Designing a minibinder against PemK

The target is the growth inhibitor PemK from Micromonosporaceae.

Target sequence: MRRGEVWTASRFGHDRKVVIVGHDAITRQRKAVLVVPISEVMPPGLVEPTVSDSEGTVLGVAQVPRVGEISKEGLKAHAGMLASTSVEKINMALRSTLDL

Starting binder: NYYKKKAAKLYKSLLNTLKNLLKKAEKDPKNAEKYAQQAVKAYDKAMKKAKEIAAKDPSLANFPYMIEPLFEAHYMKFEAIVEAYLAQ

Every structure here is a prediction, and every effect on binding is computed from those models rather than measured.

1. Swap in E72→K and the binder is predicted to be far weaker than the starting design, our first reference. On the binder's third helix, E72 forms salt bridges with the target's R16 and R66. Lysine brings a positive charge to those positive arginines, and the likely repulsion may explain why the variant has no reliable placement on the target.

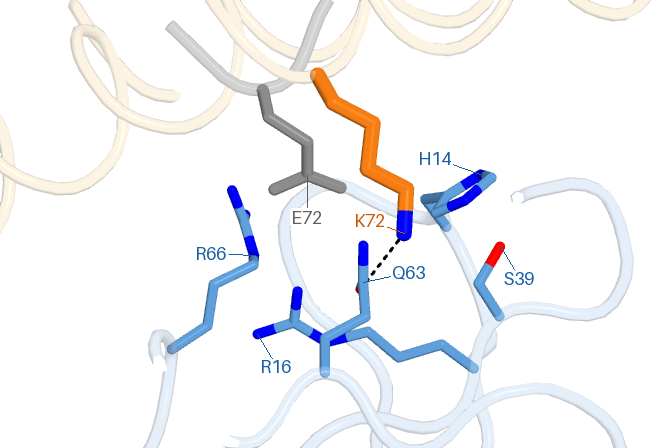
E72→K, with the old side chain in gray, the new one in orange, and target residues H14, R16, S39, Q63 and R66 in blue. In every panel, a dashed line is a polar contact in that particular model; some don't hold up in repeat predictions, and the text doesn't count them.

2. The double mutant E68→A, E83→R has diminished predicted binding. Both positions are on helix 3, where E68 hydrogen-bonds to the target's S39 and rests against its V41, while E83 pairs with the target's R11. Alanine cannot make that hydrogen bond, and arginine would face a like charge. The modelled complex is uncertain, and either swap could be responsible.

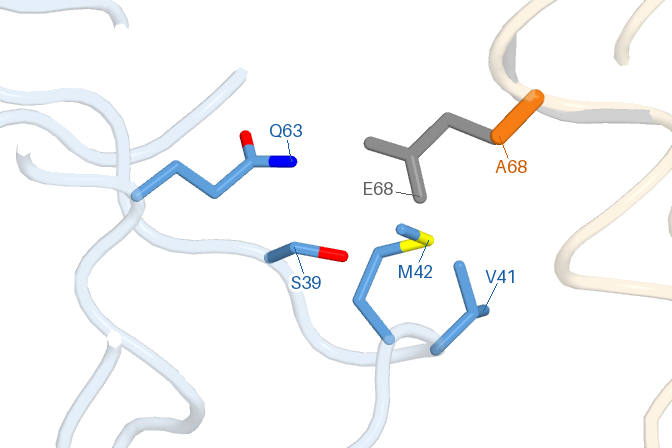
E68→A, overlaid on the reference pose, with target residues S39, V41, M42 and Q63.

3. As for E79→W, the binder is expected to bind far worse. E79, on helix 3, forms a salt bridge with the target's R11 and lies against the neighbouring F12. Tryptophan removes the charge and adds a bulky ring system, and no convincing bound arrangement emerges. Lost attraction and crowding are both plausible causes.

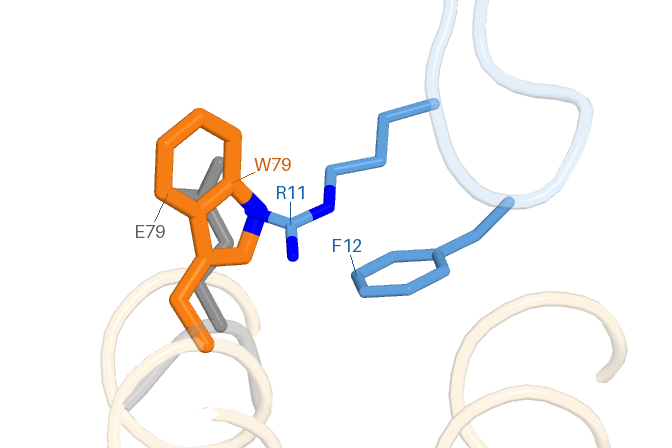
E79→W, overlaid on the reference pose, beside target residues R11 and F12.

4. Swap in E72→Y and the result is a far stronger binder in the model. Tyrosine gives up the salt bridges to the target's R16 and R66, but it hydrogen-bonds to the target's H14 and nestles against both H14 and R16. The binder's E68 also gains a hydrogen bond to the target's Q63. A ring with a polar tip seems to suit the flat histidine and arginine groups better than a charge does. This variant becomes the reference.

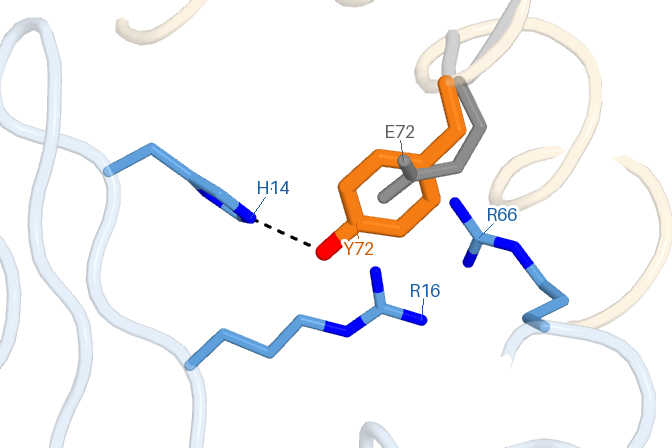
E72→Y among target residues H14, R16 and R66.

5. In the mutant carrying L14→F and Y75→M, predicted binding is enhanced. Binder position 14, on helix 1, makes no lasting contact with the target in either form. On helix 3, Y75 hydrogen-bonds to the backbone of the target's R11 and touches its F12 and H14. Methionine keeps only the F12 contact, and the binder's E83 loses its salt bridge to R11. These contacts do not explain the gain, and neither swap can claim it alone. Both carry forward into the new reference.

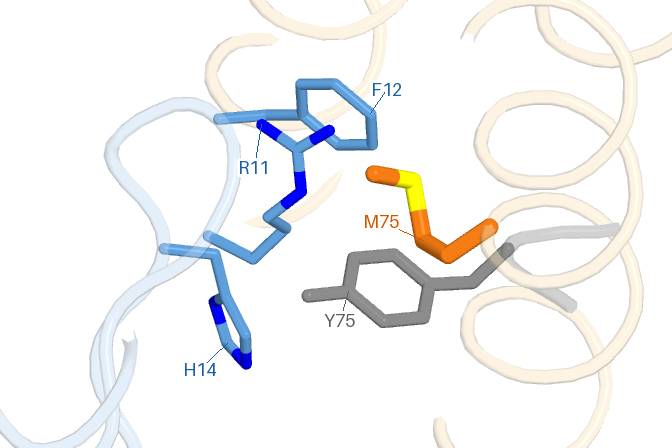
Y75→M next to target residues R11, F12 and H14.

6. As for F14→L with V82→I, the binder ends up binding worse in the prediction. The restored leucine still has no stable target contact, and isoleucine on helix 3 meets the target's F12 as valine did. A salt bridge even appears between the binder's K51 and the target's E40. Perhaps F14 supports the binder's own fold, or isoleucine fits less comfortably, but the contacts leave the cause open.

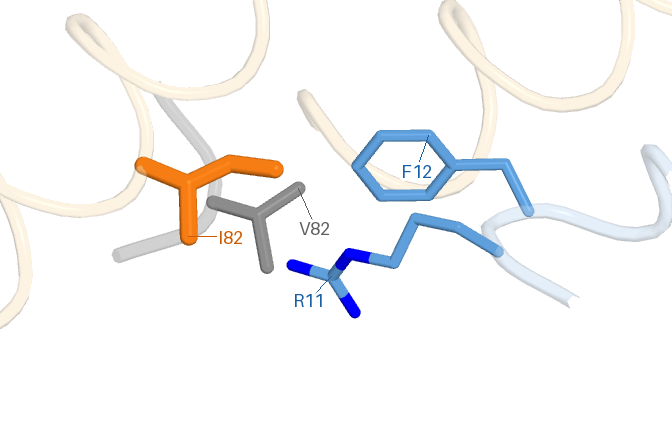
V82→I near target residues R11 and F12.

7. Swap in A36→I and Y72→S, and the binder is predicted to be much weaker. A36, on helix 2, sits against the target's F12, where isoleucine may be too large. In the reference, Y72 both leans on and hydrogen-bonds to the target's H14 and R16. Serine keeps a hydroxyl but lacks the ring and the reach. The variant cannot be placed with confidence, and the effects of the swaps cannot be separated.

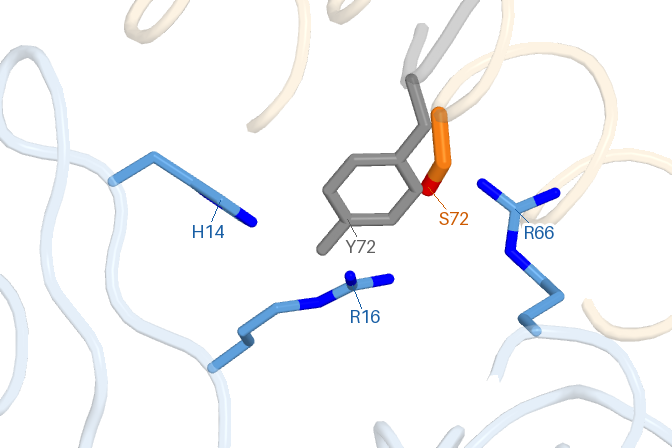
Y72→S, overlaid on the reference pose, with target residues H14, R16 and R66.

8. The F71→H mutant shows sharply diminished binding in the model. F71, on helix 3, presses against the target's H14. Histidine is also a flat ring, but it is smaller and more polar, and with it the binder finds no dependable position on the target. Aromatic character alone is apparently not enough here, and the hydrophobic surface of phenylalanine may be what counts.

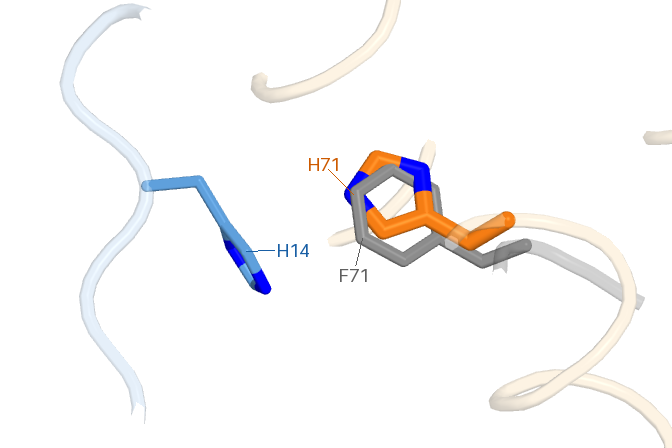
F71→H beside target residue H14.

9. As for V40→T with P69→E, the binder is expected to bind better. On helix 2, V40 touches the target's F12 and H14. Threonine, similar in shape, keeps the H14 contact and hydrogen-bonds to the backbone of F12. On helix 3, P69 has no consistent partner, whereas glutamate forms a salt bridge with the target's R66. Removing a proline may also steady the helix. Either swap could supply the gain, and both join the reference.

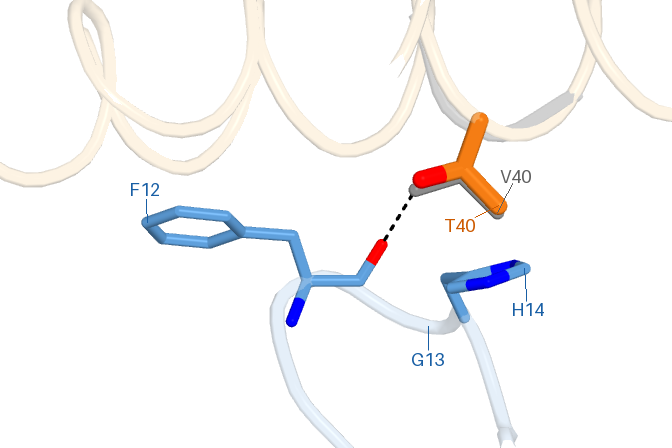
V40→T alongside target residues F12, G13 and H14.

10. Swap in A36→P and E79→Q, and the modelled binder ends up far weaker. Both new residues still touch the target's F12, but neutral glutamine loses the salt bridge to the target's R11. The binder's E33, which pairs with R11 in the reference, lets go as well. Stripping this arginine of its acidic partners is one likely cost, and distortion of helix 2 by proline is another.

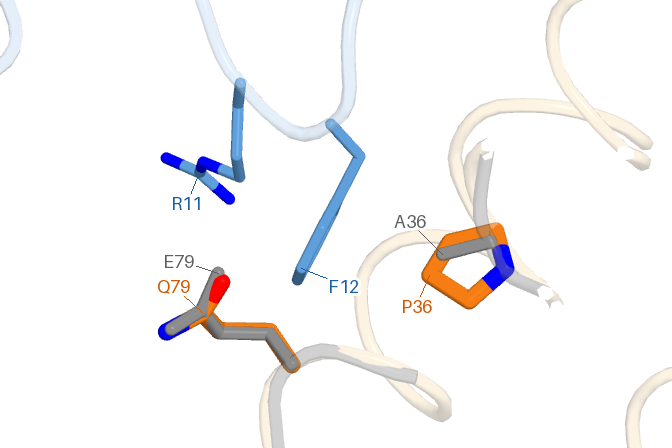
E79→Q and A36→P with target residues R11 and F12.

11. In the E33→I mutant, predicted binding is essentially preserved. Isoleucine at this helix 2 position stays against the target's F12 but cannot form glutamate's salt bridge to the target's R11. That bridge looks dispensable, perhaps because the binder's E79 still pairs with the same arginine. With no clear gain, the reference keeps E33.

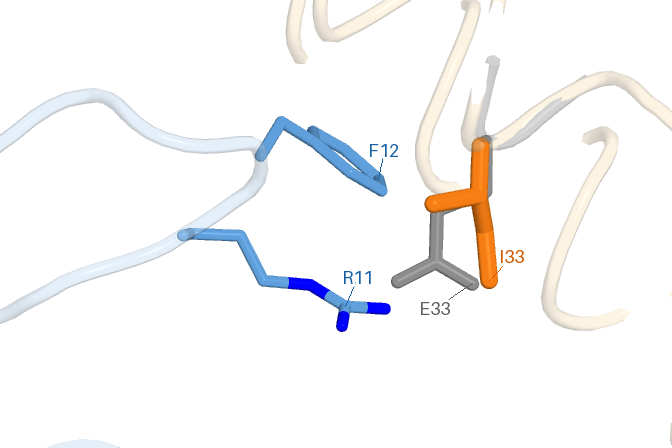
E33→I near target residues R11 and F12.

12. As for Y43→E with K51→A, the binder is predicted to bind far worse. Both sit on helix 2, where Y43 lies against the target's H14 and K51 only grazes the target's V41. The variant yields no trustworthy complex. Trading an aromatic ring for a charged side chain beside H14 seems the likelier cause, though this pair of swaps does not isolate it.

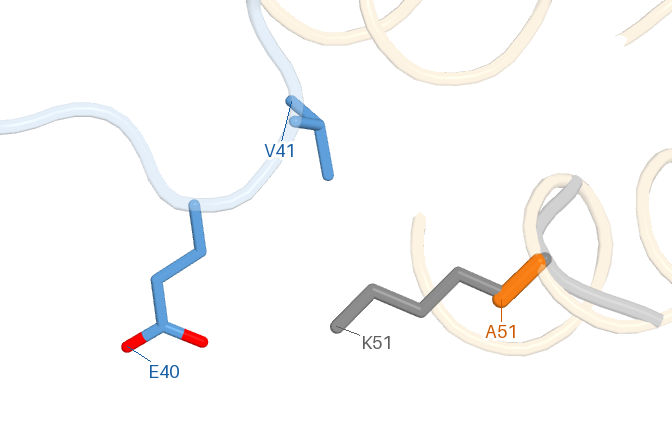
K51→A, overlaid on the reference pose, with target residues E40 and V41.

13. Swap in E33→M and E68→V, and the computed result is a much weaker binder with no well-defined bound position. Methionine cannot form a salt bridge with the target's R11, but variant 11 tolerates that loss. Suspicion therefore leans toward valine, which cannot replace E68's hydrogen bond to the target's S39. Its branched, nonpolar side chain may also sit badly in helix 3 or against the target's V41.

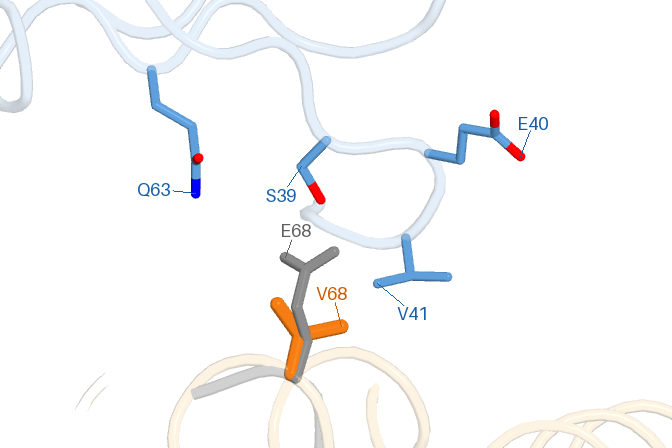
E68→V, overlaid on the reference pose, among target residues S39, E40, V41 and Q63.

14. The mutant with K51→R and N62→T keeps about the same predicted binding. Where lysine only brushes the target's V41, arginine reaches a salt bridge with the target's E40. Position 62, on helix 3, skims the target's P43 before and after. A charge pair at the rim of an interface competes with water, which may be why this one brings no evident benefit. Neither swap is kept.

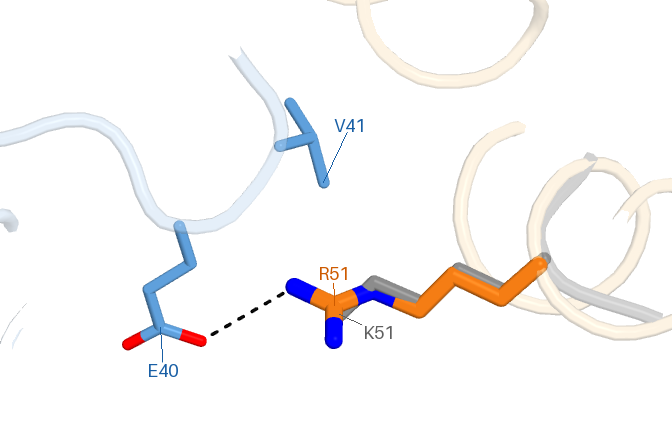
K51→R beside target residues E40 and V41.

15. As for F71→N with M75→W, the binder ends up binding worse in the model. M75 touches only the target's F12, while tryptophan spreads across R11, F12 and H14. Asparagine, however, hardly reaches H14, and the binder's Y72 loses its hydrogen bond and packing there, now touching the target's R66. The binder's E83 also replaces E33 as a partner for R11. The broader tryptophan contact apparently fails to offset a looser hold on H14 by positions 71 and 72.

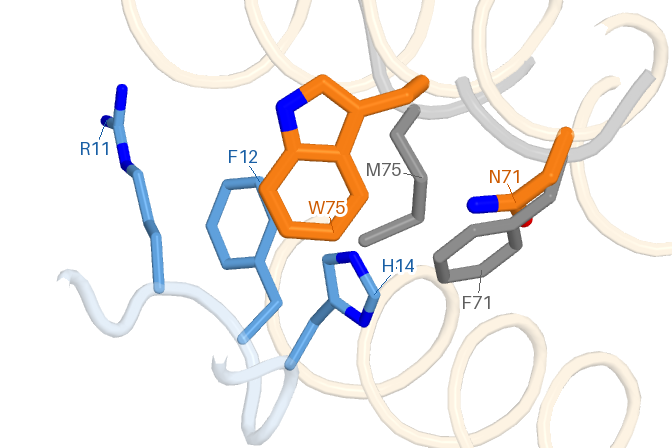
M75→W and F71→N with target residues R11, F12 and H14.

16. Swap in A36→K and the binder is expected to be far weaker. Alanine's small methyl group sits directly against the target's F12. Lysine puts a long, charged side chain into that hydrophobic contact, and the prediction no longer settles on a credible complex. This single swap suggests a tight space, consistent with the poor showing of the variant containing A36→I.

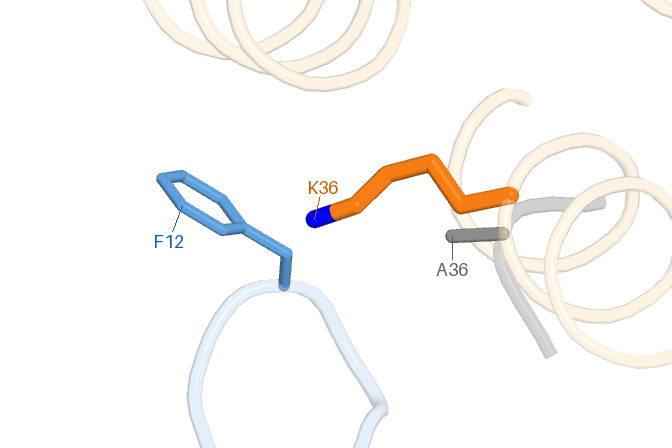
A36→K next to target residue F12.

17. In the mutant combining E68→S and V82→L, modelled binding is about unchanged. Serine loses the hydrogen bond to the target's S39 and most of the contact with its V41. Leucine stays against the target's F12, and the binder's E33 loses its bridge to the target's R11. Unless leucine is compensating, glutamate is not essential at 68, where a small polar residue may be enough. The reference stays as it is.

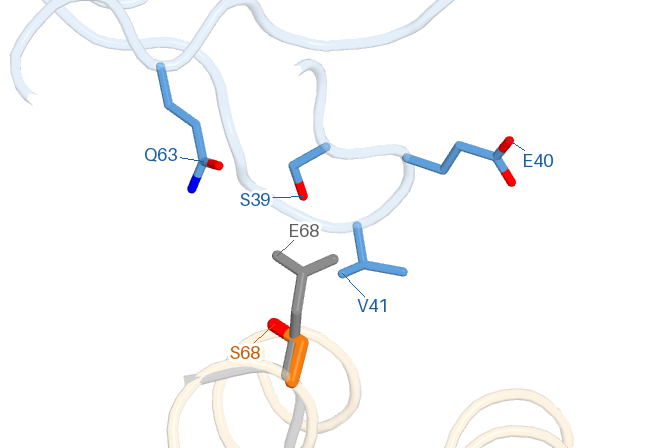
E68→S among target residues S39, E40, V41 and Q63.

18. As for Y43→F, the binder is predicted to bind about as well as before. Phenylalanine lacks tyrosine's hydroxyl but still rests against the target's H14. Read alongside the large loss in the variant containing Y43→E, this suggests that the ring is the useful part. The reference retains Y43.

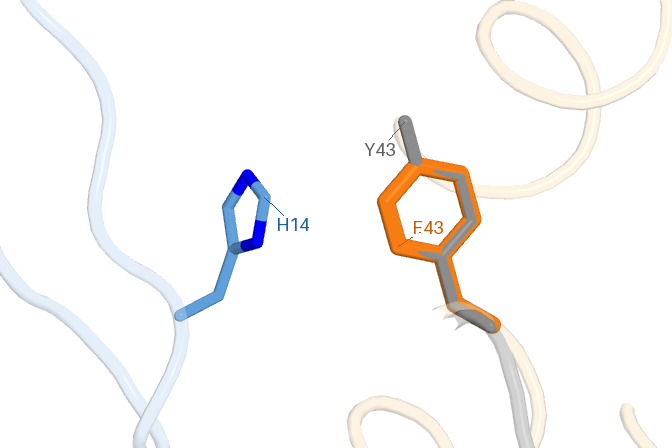
Y43→F beside target residue H14.

The best design overall is variant 9, which carries L14→F, V40→T, P69→E, Y75→M and E72→Y. Its interface is modelled with confidence, and it is predicted to bind far better than the starting design.

Final binder: NYYKKKAAKLYKSFLNTLKNLLKKAEKDPKNAEKYAQQATKAYDKAMKKAKEIAAKDPSLANFPYMIEELFYAHMMKFEAIVEAYLAQ

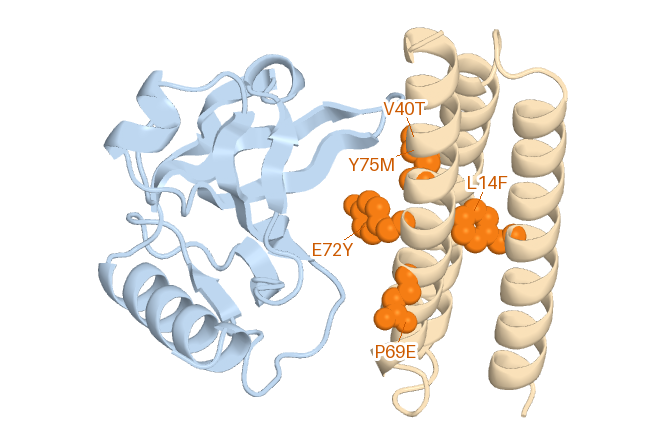
The whole final complex, with the target in pale blue, the binder in pale orange, and side chains that differ from the start as orange spheres.

The predictions favor a binder whose second and third helices surround the target's R11, F12 and H14. Around H14, they favor aromatic rings: tyrosine or phenylalanine at binder position 43, phenylalanine at 71, and especially tyrosine at 72, the only swap to improve the design by itself. Around F12, they favor a small alanine at binder position 36, with Q37, M75 and V82 completing the packing and T40 hydrogen-bonding to the backbone.

Acidic side chains suit the target's R11 and R66, met by the binder's E79 and E69 respectively. Nearby, the binder's M47, P64, Y65 and E68 cover the target's V41, and the polar residues tried at 68 appear in better variants than the nonpolar ones. T40 and E69 arrive together, as do F14 and M75, so their individual worth is uncertain.

The predictions argue against lysine at binder position 36 or 72, a more polar residue at 71, and giving up the glutamate at 79. Paired swaps also caution against removing the rings at 43 and 72. Salt bridges from positions 33 and 51 seem to matter little, so the models favor securing the close fit around the target's F12 and H14 before adding charge pairs at the edges.